The target is a bacterial YlxR domain-containing protein: MTVNSKNLPQRTCIACRQVRGKKALIRLVKTEKGIVEIDVLAKKPGRGAYLCPQKTCWESALRKDRLDYALRTRLRDDNRQALREYGRNLEES

The starting nanobody, numbered sequentially along its chain: EVQLLESGGGEVQPGGSLRLSCAASGFTIGDYLTSWYRQAPGKQREWVSTINKKGRTQYAESVKGRFTISRDNAKNTLYLQMSSLRAEDTAVYYCARLDIRETEESIGGTLVWGQGTLVTVKP

This is the structural model for those sequences.
Amino acid sequence: MTVNSKNLPQRTCIACRQVRGKKALIRLVKTEKGIVEIDVLAKKPGRGAYLCPQKTCWESALRKDRLDYALRTRLRDDNRQALREYGRNLEES
Amino acid sequence: EVQLLESGGGEVQPGGSLRLSCAASGFTIGDYLTSWYRQAPGKQREWVSTINKKGRTQYAESVKGRFTISRDNAKNTLYLQMSSLRAEDTAVYYCARLDIRETEESIGGTLVWGQGTLVTVKP
């Protein structure tokens, strides 16, 4: 029954490389204004990157250019720091 | 209009102390994640400390044990108490608010900055 595979989409976290259900990951996209944001419904058009909702994955992806590479853009410094602040306030989750 | 105005900078001897203030207007400071950053001459702006809405604090490793972030919601003011100051702490200090825009479809964020206050630790 092929319908079940359509109902369980999976994505890879760009930081830890683990494969998880799409809904278990946070999708980030570049907007038309050039700001990278969290795509809550995971439906915005364009290239997306996925991260676990875990502090360590966010630190890893944003410390260097891993998120920039995944989205084929250079994050503005203010945008990068805002996303790092968001990551620092994840969990302990 | 959202504004952040830093004050309290000045010259200090090594080992000395200063308290920085950041007066907020146009928003309630306790409703946001707020931070201190600093920028030394010729360097990129770096994160120093953050206090979240619940009052939990975080610090850059280079300032842990020496700096304390706090806020006074009645005065709508963020503080950074600095002690055991060193020459490498010389910088313009900025307060910042994390500006989260949340809709049903997306969560976006940038930082809103103040204009900065200069701290000079004499060599």

All structures and verdicts on binding here come from prediction, not measurement.

## Design 1

What happens when framework glutamine 58 of the binder is swapped to tyrosine?

Result: Predicted affinity falls. Gln58 rests against the target's Arg88 and hydrogen-bonds to its backbone. A rigid ring may be unable to do the same, but the new complex cannot be modelled reliably.

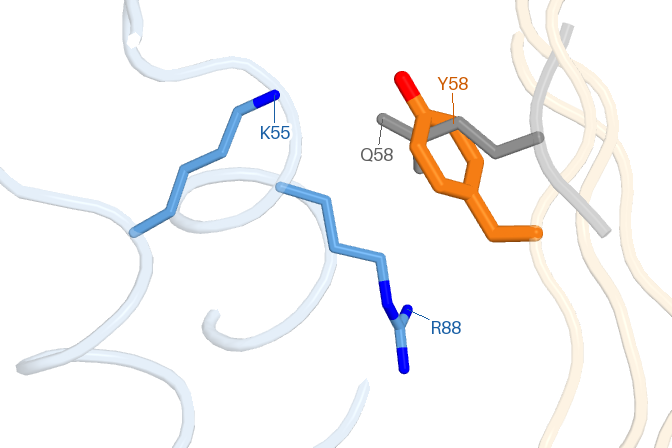
Glutamine 58 (gray) to tyrosine (orange), with the target's Lys55 and Arg88 in blue. Only one of the repeated predictions is pictured each time, with dashes for its possible hydrogen bonds; the discussion ignores those that don't recur across predictions.

## Design 2

How does the binder fare with glutamate 105 to tryptophan, in CDR3?

Result: The swap is predicted to impair binding. Glu105 makes a backbone-to-backbone hydrogen bond with the target's Val40. Tryptophan could in principle keep it, and without a trustworthy structure the cause stays open.

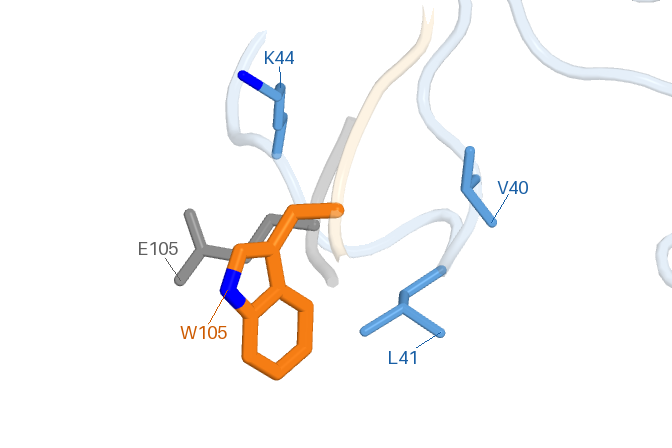
Glutamate 105 to tryptophan, beside the target's Val40, Leu41 and Lys44.

## Design 3

What does glutamine 58 to glutamate do in the binder's framework?

Result: The predicted effect is negative. Glutamate might seem a match for the target's Arg88, but it lacks the amide hydrogen that Gln58 offers to that residue's backbone. This explanation is tentative, since the variant's placement is uncertain.

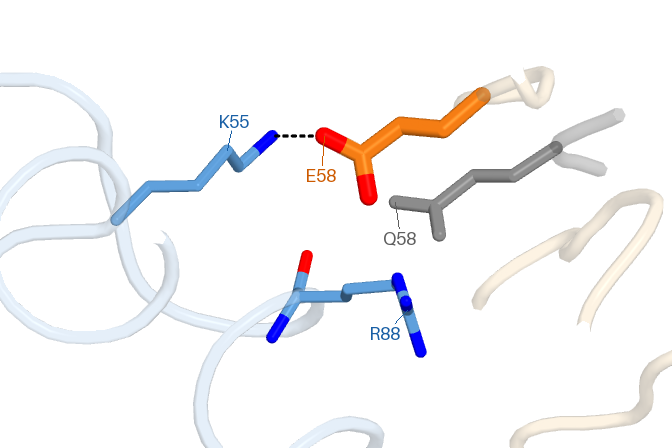
Glutamine 58 to glutamate, near the target's Lys55 and Arg88.

## Design 4

In the binder's CDR1, what follows from leucine 33 to glutamine?

Result: Predicted affinity rises sharply. Leu33 simply leans on the target's Asn89, whereas Gln33 hydrogen-bonds to both Glu85 and Asn89. This polar stretch of helix appears to suit an amide better than a hydrocarbon. The design becomes the running best.

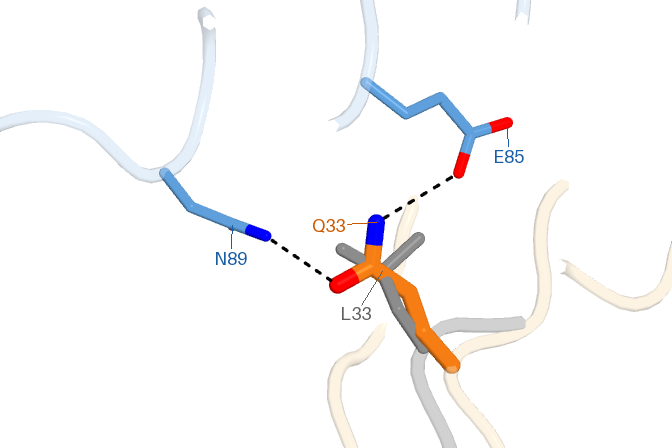
Leucine 33 to glutamine, with the target's Glu85 and Asn89.

## Design 5

With Gln33 kept, what is the effect of glutamate 104 to arginine in CDR3?

Result: There is a predicted gain. Either residue only grazes the target's Val40 and Leu41, so local contacts do not explain it. Elsewhere, binder Tyr37 settles against target Glu85, and binder Arg56 hydrogen-bonds to the backbone of target Arg88, suggesting an indirect effect. The running best now carries Gln33 and Arg104.

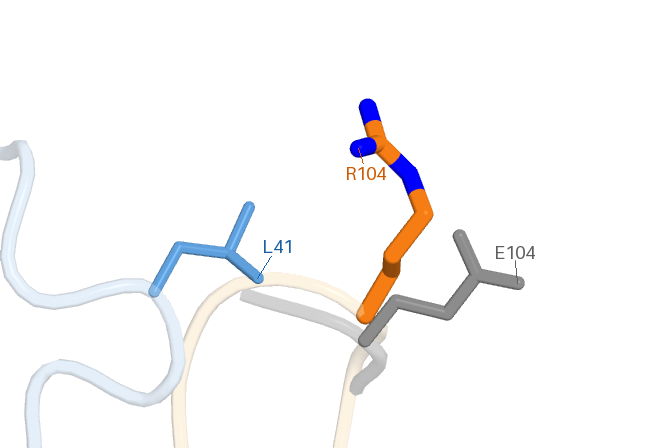
Glutamate 104 to arginine, near the target's Leu41.

## Design 6

What if the binder takes arginine 104 to leucine together with glutamate 105 to tryptophan?

Result: Predicted affinity falls. Position 104 still skims the target's Val40 and Leu41, and position 105 keeps its backbone bond to Val40. The contacts reveal no cause, and the pairing leaves each swap's share unclear.

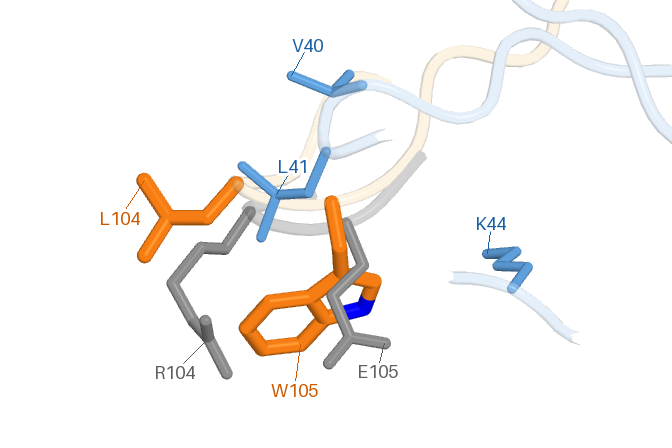
Arginine 104 to leucine and glutamate 105 to tryptophan, by the target's Val40, Leu41 and Lys44.

## Design 7

How does isoleucine 100 to asparagine, in CDR3, compare with the running best?

Result: It brings a large predicted loss. Ile100 lightly brushes the target's Tyr86, while Asn100 finds no lasting partner. Other CDR3 contacts appear, but binder Tyr37 no longer lies against target Glu85, and binder Arg56 loses its bond to target Arg88. A nonpolar residue here may help seat the loop.

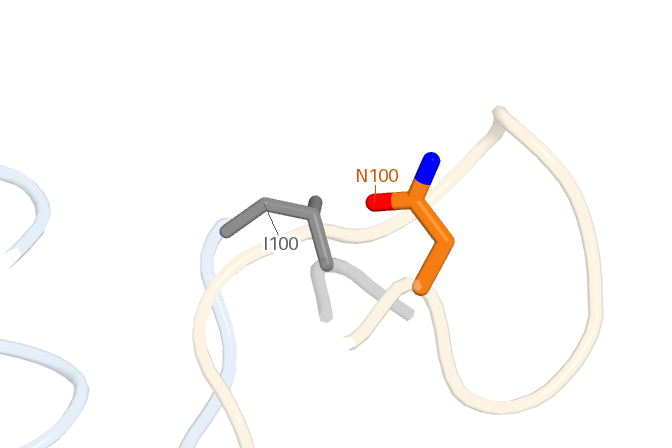
Isoleucine 100 to asparagine, with the old binder overlaid on the new pose and no target residue near enough to draw.

## Design 8

What comes of pairing glutamine 33 to serine in CDR1 with asparagine 52 to leucine in CDR2?

Result: The pair is predicted to impair binding severely. In the running best, Gln33 hydrogen-bonds to the backbone and side chain of target Glu85, and Asn52 to target Asn89. Ser33 bonds to Asn89 instead, while Leu52 merely rests against it. Binder Arg56 and Gln58 also lose contacts with target Arg88. A disrupted polar network is the likely cause, though neither swap can be singled out.

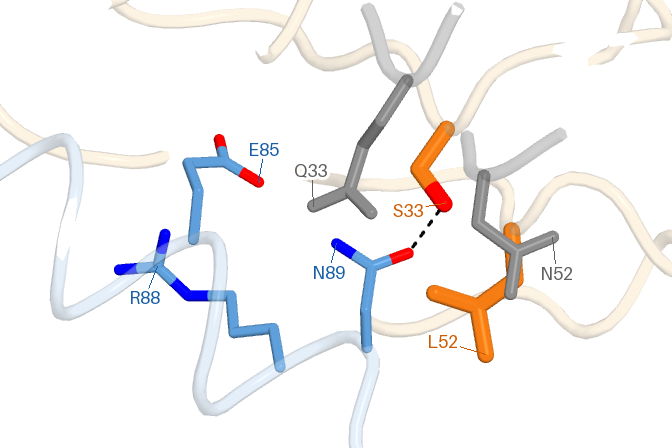
Glutamine 33 to serine and asparagine 52 to leucine, with the target's Glu85, Arg88 and Asn89.

## Design 9

Where does glutamine 58 to serine leave the binder?

Result: Predicted affinity falls. Ser58 hardly reaches the target's Arg88, giving up both the close fit and the hydrogen bond to its backbone. Serine is polar, but probably too short for this job.

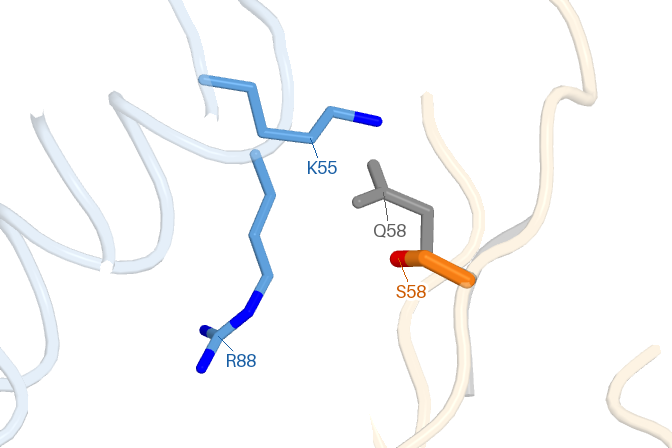
Glutamine 58 to serine, near the target's Lys55 and Arg88.

## Design 10

What is the effect of leucine 111 to phenylalanine in CDR3?

Result: The predicted effect is strongly negative. Leu111 sits against the target's Gln81 and Ala82, and Phe111 extends to Asp78 and Glu85 as well. However, binder Gln33 loses its bond to the Glu85 backbone, and binder Asn52 its bond to target Asn89. The ring may win its extra contact by nudging the binder out of position along the helix.

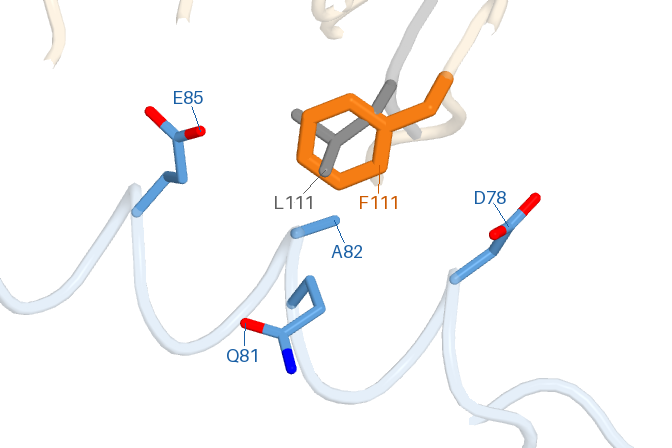
Leucine 111 to phenylalanine, against the target's Asp78, Gln81, Ala82 and Glu85.

## Design 11

How does the binder respond to serine 35 to arginine in CDR1?

Result: Predicted affinity falls steeply. Ser35 hydrogen-bonds to the target's Glu85. Arginine offers a complementary charge, yet is probably too bulky for the space serine occupies. No dependable model of the complex is available to confirm this.

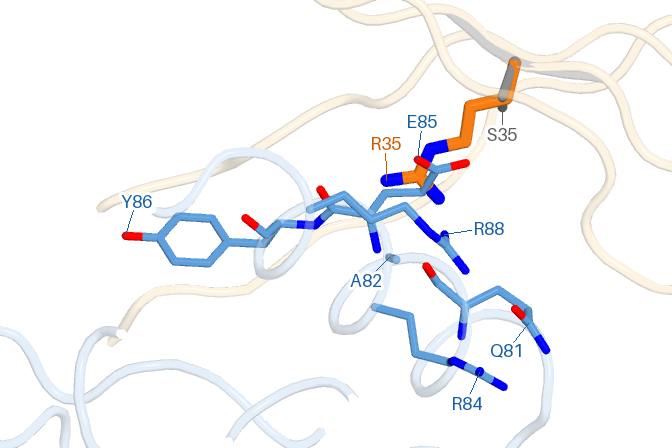
Serine 35 to arginine, overlaid on the earlier design's pose, with the target's Gln81, Ala82, Arg84, Glu85, Tyr86 and Arg88.

## Design 12

What happens with glutamate 105 to leucine in CDR3?

Result: Predicted affinity is about unchanged. Leu105 retains the backbone bond to the target's Val40 and adds contact with Leu41, while binder Tyr37 loses its close fit with target Glu85. A bond made by the main chain plausibly leaves some freedom in the side chain. The running best keeps Glu105.

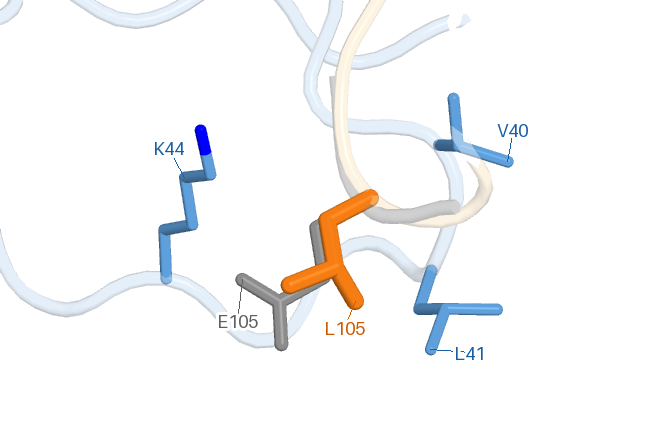
Glutamate 105 to leucine, beside the target's Val40, Leu41 and Lys44.

## Design 13

In CDR2, what does threonine 50 to tyrosine do?

Result: The outcome is a predicted loss. Thr50 hydrogen-bonds to the target's Glu85, whereas the longer Tyr50 bonds to Asn89 and the Arg88 backbone and lies along Arg88. Binder Gln58 stops nestling against Arg88, and binder Gln33 loses its bond to the Glu85 backbone. The new contacts apparently do not repay those displaced.

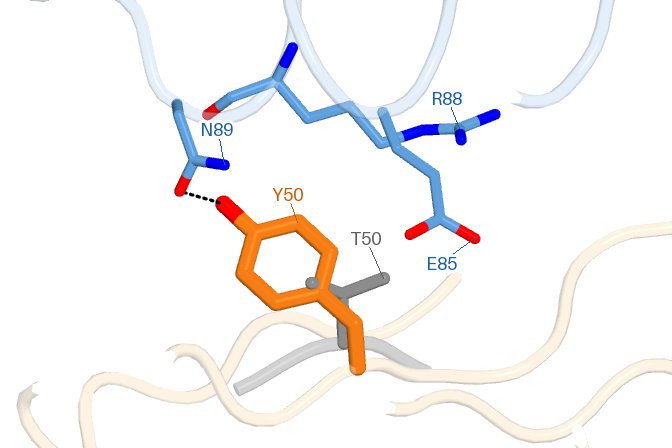
Threonine 50 to tyrosine, with the target's Glu85, Arg88 and Asn89.

## Design 14

How does isoleucine 107 to methionine fare in CDR3?

Result: It is predicted to impair binding greatly. Ile107 pairs its backbone with that of target Ile38, and its side chain fits against Ile38 and Val40. Met107 keeps the Ile38 contacts but trades Val40 for target Tyr86. The compact, branched shape of isoleucine may matter as much as its hydrophobicity.

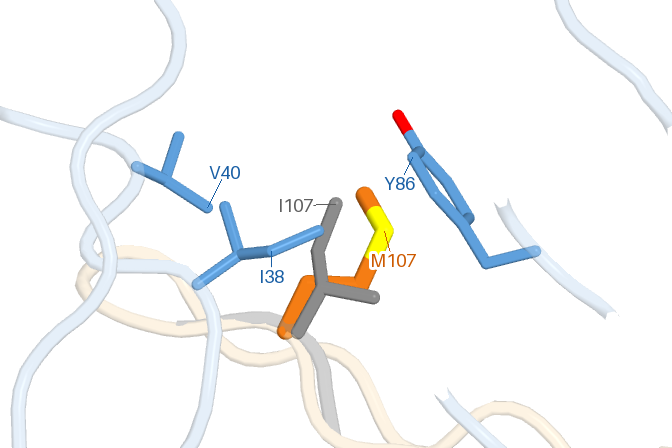
Isoleucine 107 to methionine, among the target's Ile38, Val40 and Tyr86.

## Design 15

What about isoleucine 107 to phenylalanine at the same binder position?

Result: The predicted loss is large. Phe107 also holds on to target Ile38 and meets Tyr86 in place of Val40, and binder Trp113 loses a hydrogen bond to target Asp78. Both replacements suggest that, from this position, Tyr86 is a poor substitute for Val40.

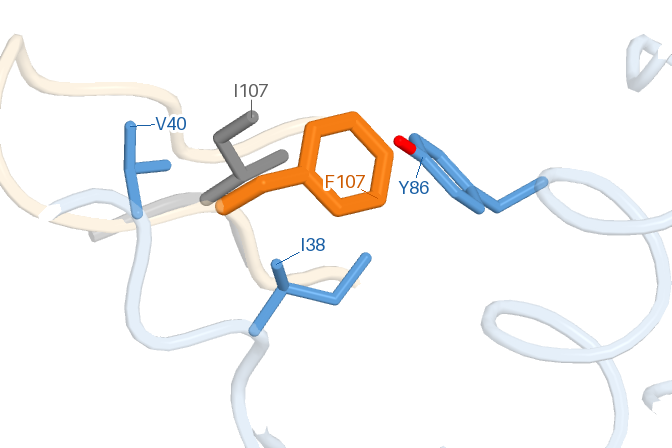
Isoleucine 107 to phenylalanine, among the target's Ile38, Val40 and Tyr86.

## Design 16

What follows from glutamine 33 to asparagine in CDR1?

Result: Predicted affinity falls sharply. Asn33 has the same amide on a shorter stem, and only faint contact replaces the hydrogen bonds to target Glu85. Binder Asn52 also loses its bond to target Asn89. Position 33 seems to need reach as well as polarity.

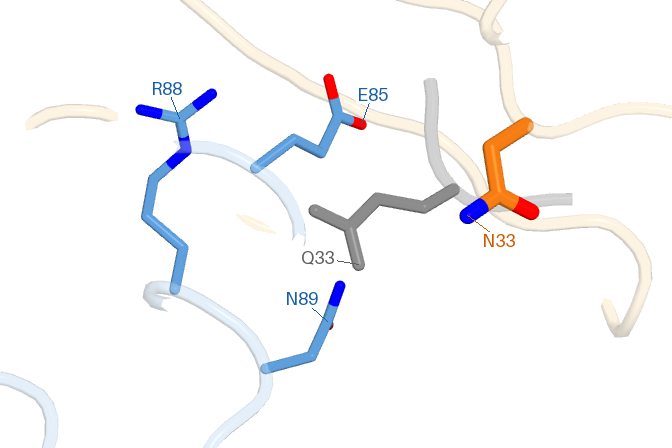
Glutamine 33 to asparagine, with the target's Glu85, Arg88 and Asn89.

## Design 17

How do arginine 104 to serine and glutamate 105 to lysine act together in CDR3?

Result: Their predicted effect is strongly negative. Local contacts do not show why: position 104 stays at the fringe of target Val40 and Leu41, and Lys105 keeps the backbone bond to Val40. Farther away, binder Gln33, Tyr37 and Thr50 each lose an interaction with target Glu85, so the pair may act indirectly.

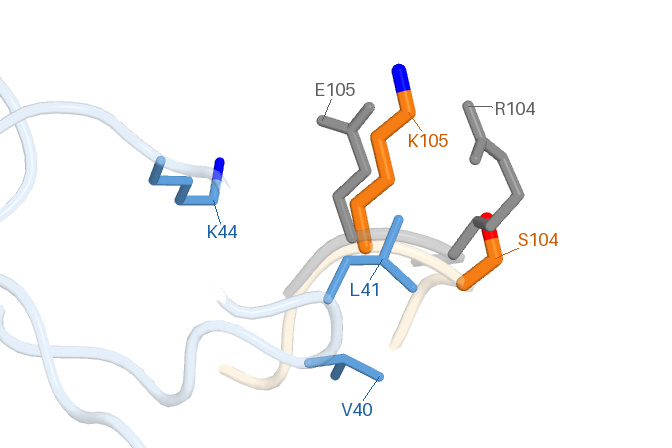
Arginine 104 to serine and glutamate 105 to lysine, by the target's Val40, Leu41 and Lys44.

## Design 18

What happens when CDR3 takes both isoleucine 100 to leucine and glycine 109 to isoleucine?

Result: The pair is predicted to improve binding. Leu100 rests against target Tyr86, which Ile100 only brushes. Gly109 scarcely meets target Ala82, whereas Ile109 nestles among Ile38, Ala82, Leu83 and Tyr86. Filling this hydrophobic patch between strand and helix probably outweighs losses elsewhere, including binder Ser35's bond to target Glu85. Neither swap is tested alone, and both join the running best.

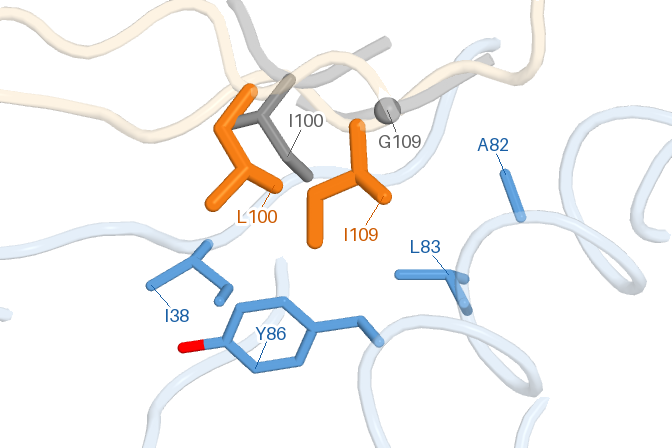
Isoleucine 100 to leucine and glycine 109 to isoleucine, with the target's Ile38, Ala82, Leu83 and Tyr86.

## Design 19

On this running best, what does glutamate 105 to isoleucine do?

Result: Predicted affinity holds about steady. Ile105 preserves the backbone bond to target Val40 and adds contact with Leu41 and Lys44, which appears to count for little. The swap is not carried forward.

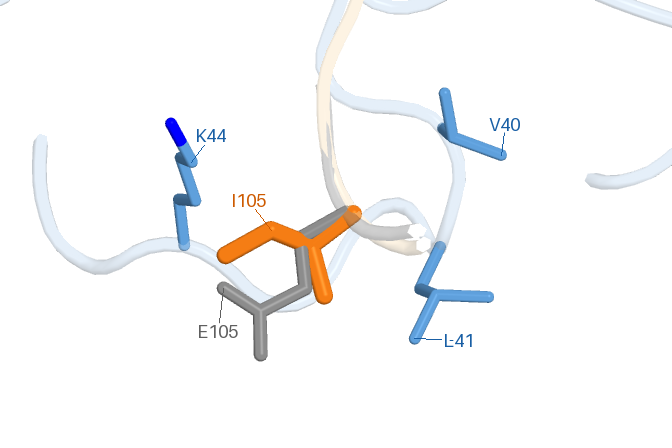
Glutamate 105 to isoleucine, beside the target's Val40, Leu41 and Lys44.

## The overall best

Design 18 ranks highest, with a large predicted gain over the start and a confidently modelled interface. It combines leucine 33 to glutamine, isoleucine 100 to leucine, glutamate 104 to arginine and glycine 109 to isoleucine.

Its sequence: EVQLLESGGGEVQPGGSLRLSCAASGFTIGDYQTSWYRQAPGKQREWVSTINKKGRTQYAESVKGRFTISRDNAKNTLYLQMSSLRAEDTAVYYCARLDLRETRESIGITLVWGQGTLVTVKP

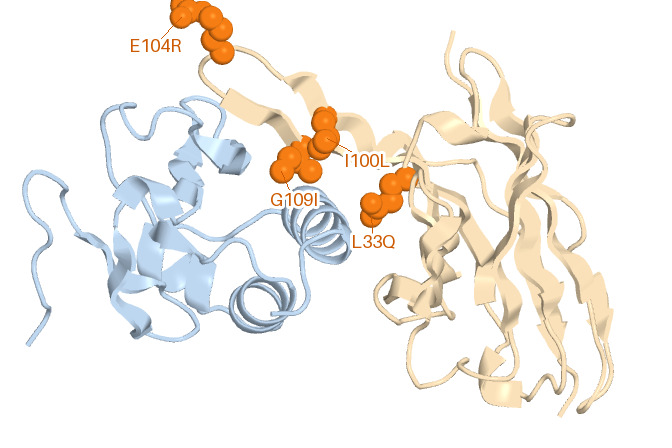
The whole final complex, with the target pale blue, the binder pale orange and side chains that differ from the start as orange spheres.

## What this target wants

Around the target's Glu85, Arg88 and Asn89, the predictions favor hydrogen-bonding side chains of suitable length. Binder Gln33, Tyr37 and Thr50 bond to Glu85, and binder Asn52 to Asn89. Binder Gln58 bonds to target Lys55 and the Arg88 backbone, while the framework's Tyr37 and Trp47 also engage Arg88.

Across the target's strand and the adjoining helix surface, they favor branched aliphatic residues in CDR3. Binder Ile107 covers Ile38 and Val40, binder Leu98 and Leu111 line the helix, and binder Leu100 and Ile109, supported only as a pair, fill the patch around Tyr86. The backbones of binder positions 105 and 107 bond to Val40 and Ile38. Position 105 accepts glutamate, leucine or isoleucine, and arginine is preferred to glutamate at 104 for reasons the contacts leave unclear.

The predictions argue against shortening the binder's glutamines at 33 and 58, putting glutamate at 58 or asparagine at 100, and replacing Ile107 with methionine or phenylalanine. They also disfavor arginine at 35 and the aromatic swaps at 50, 58, 105 and 111. Extra contact seems most useful where it fills the hydrophobic patch and leaves the polar network around the target's Glu85 largely intact.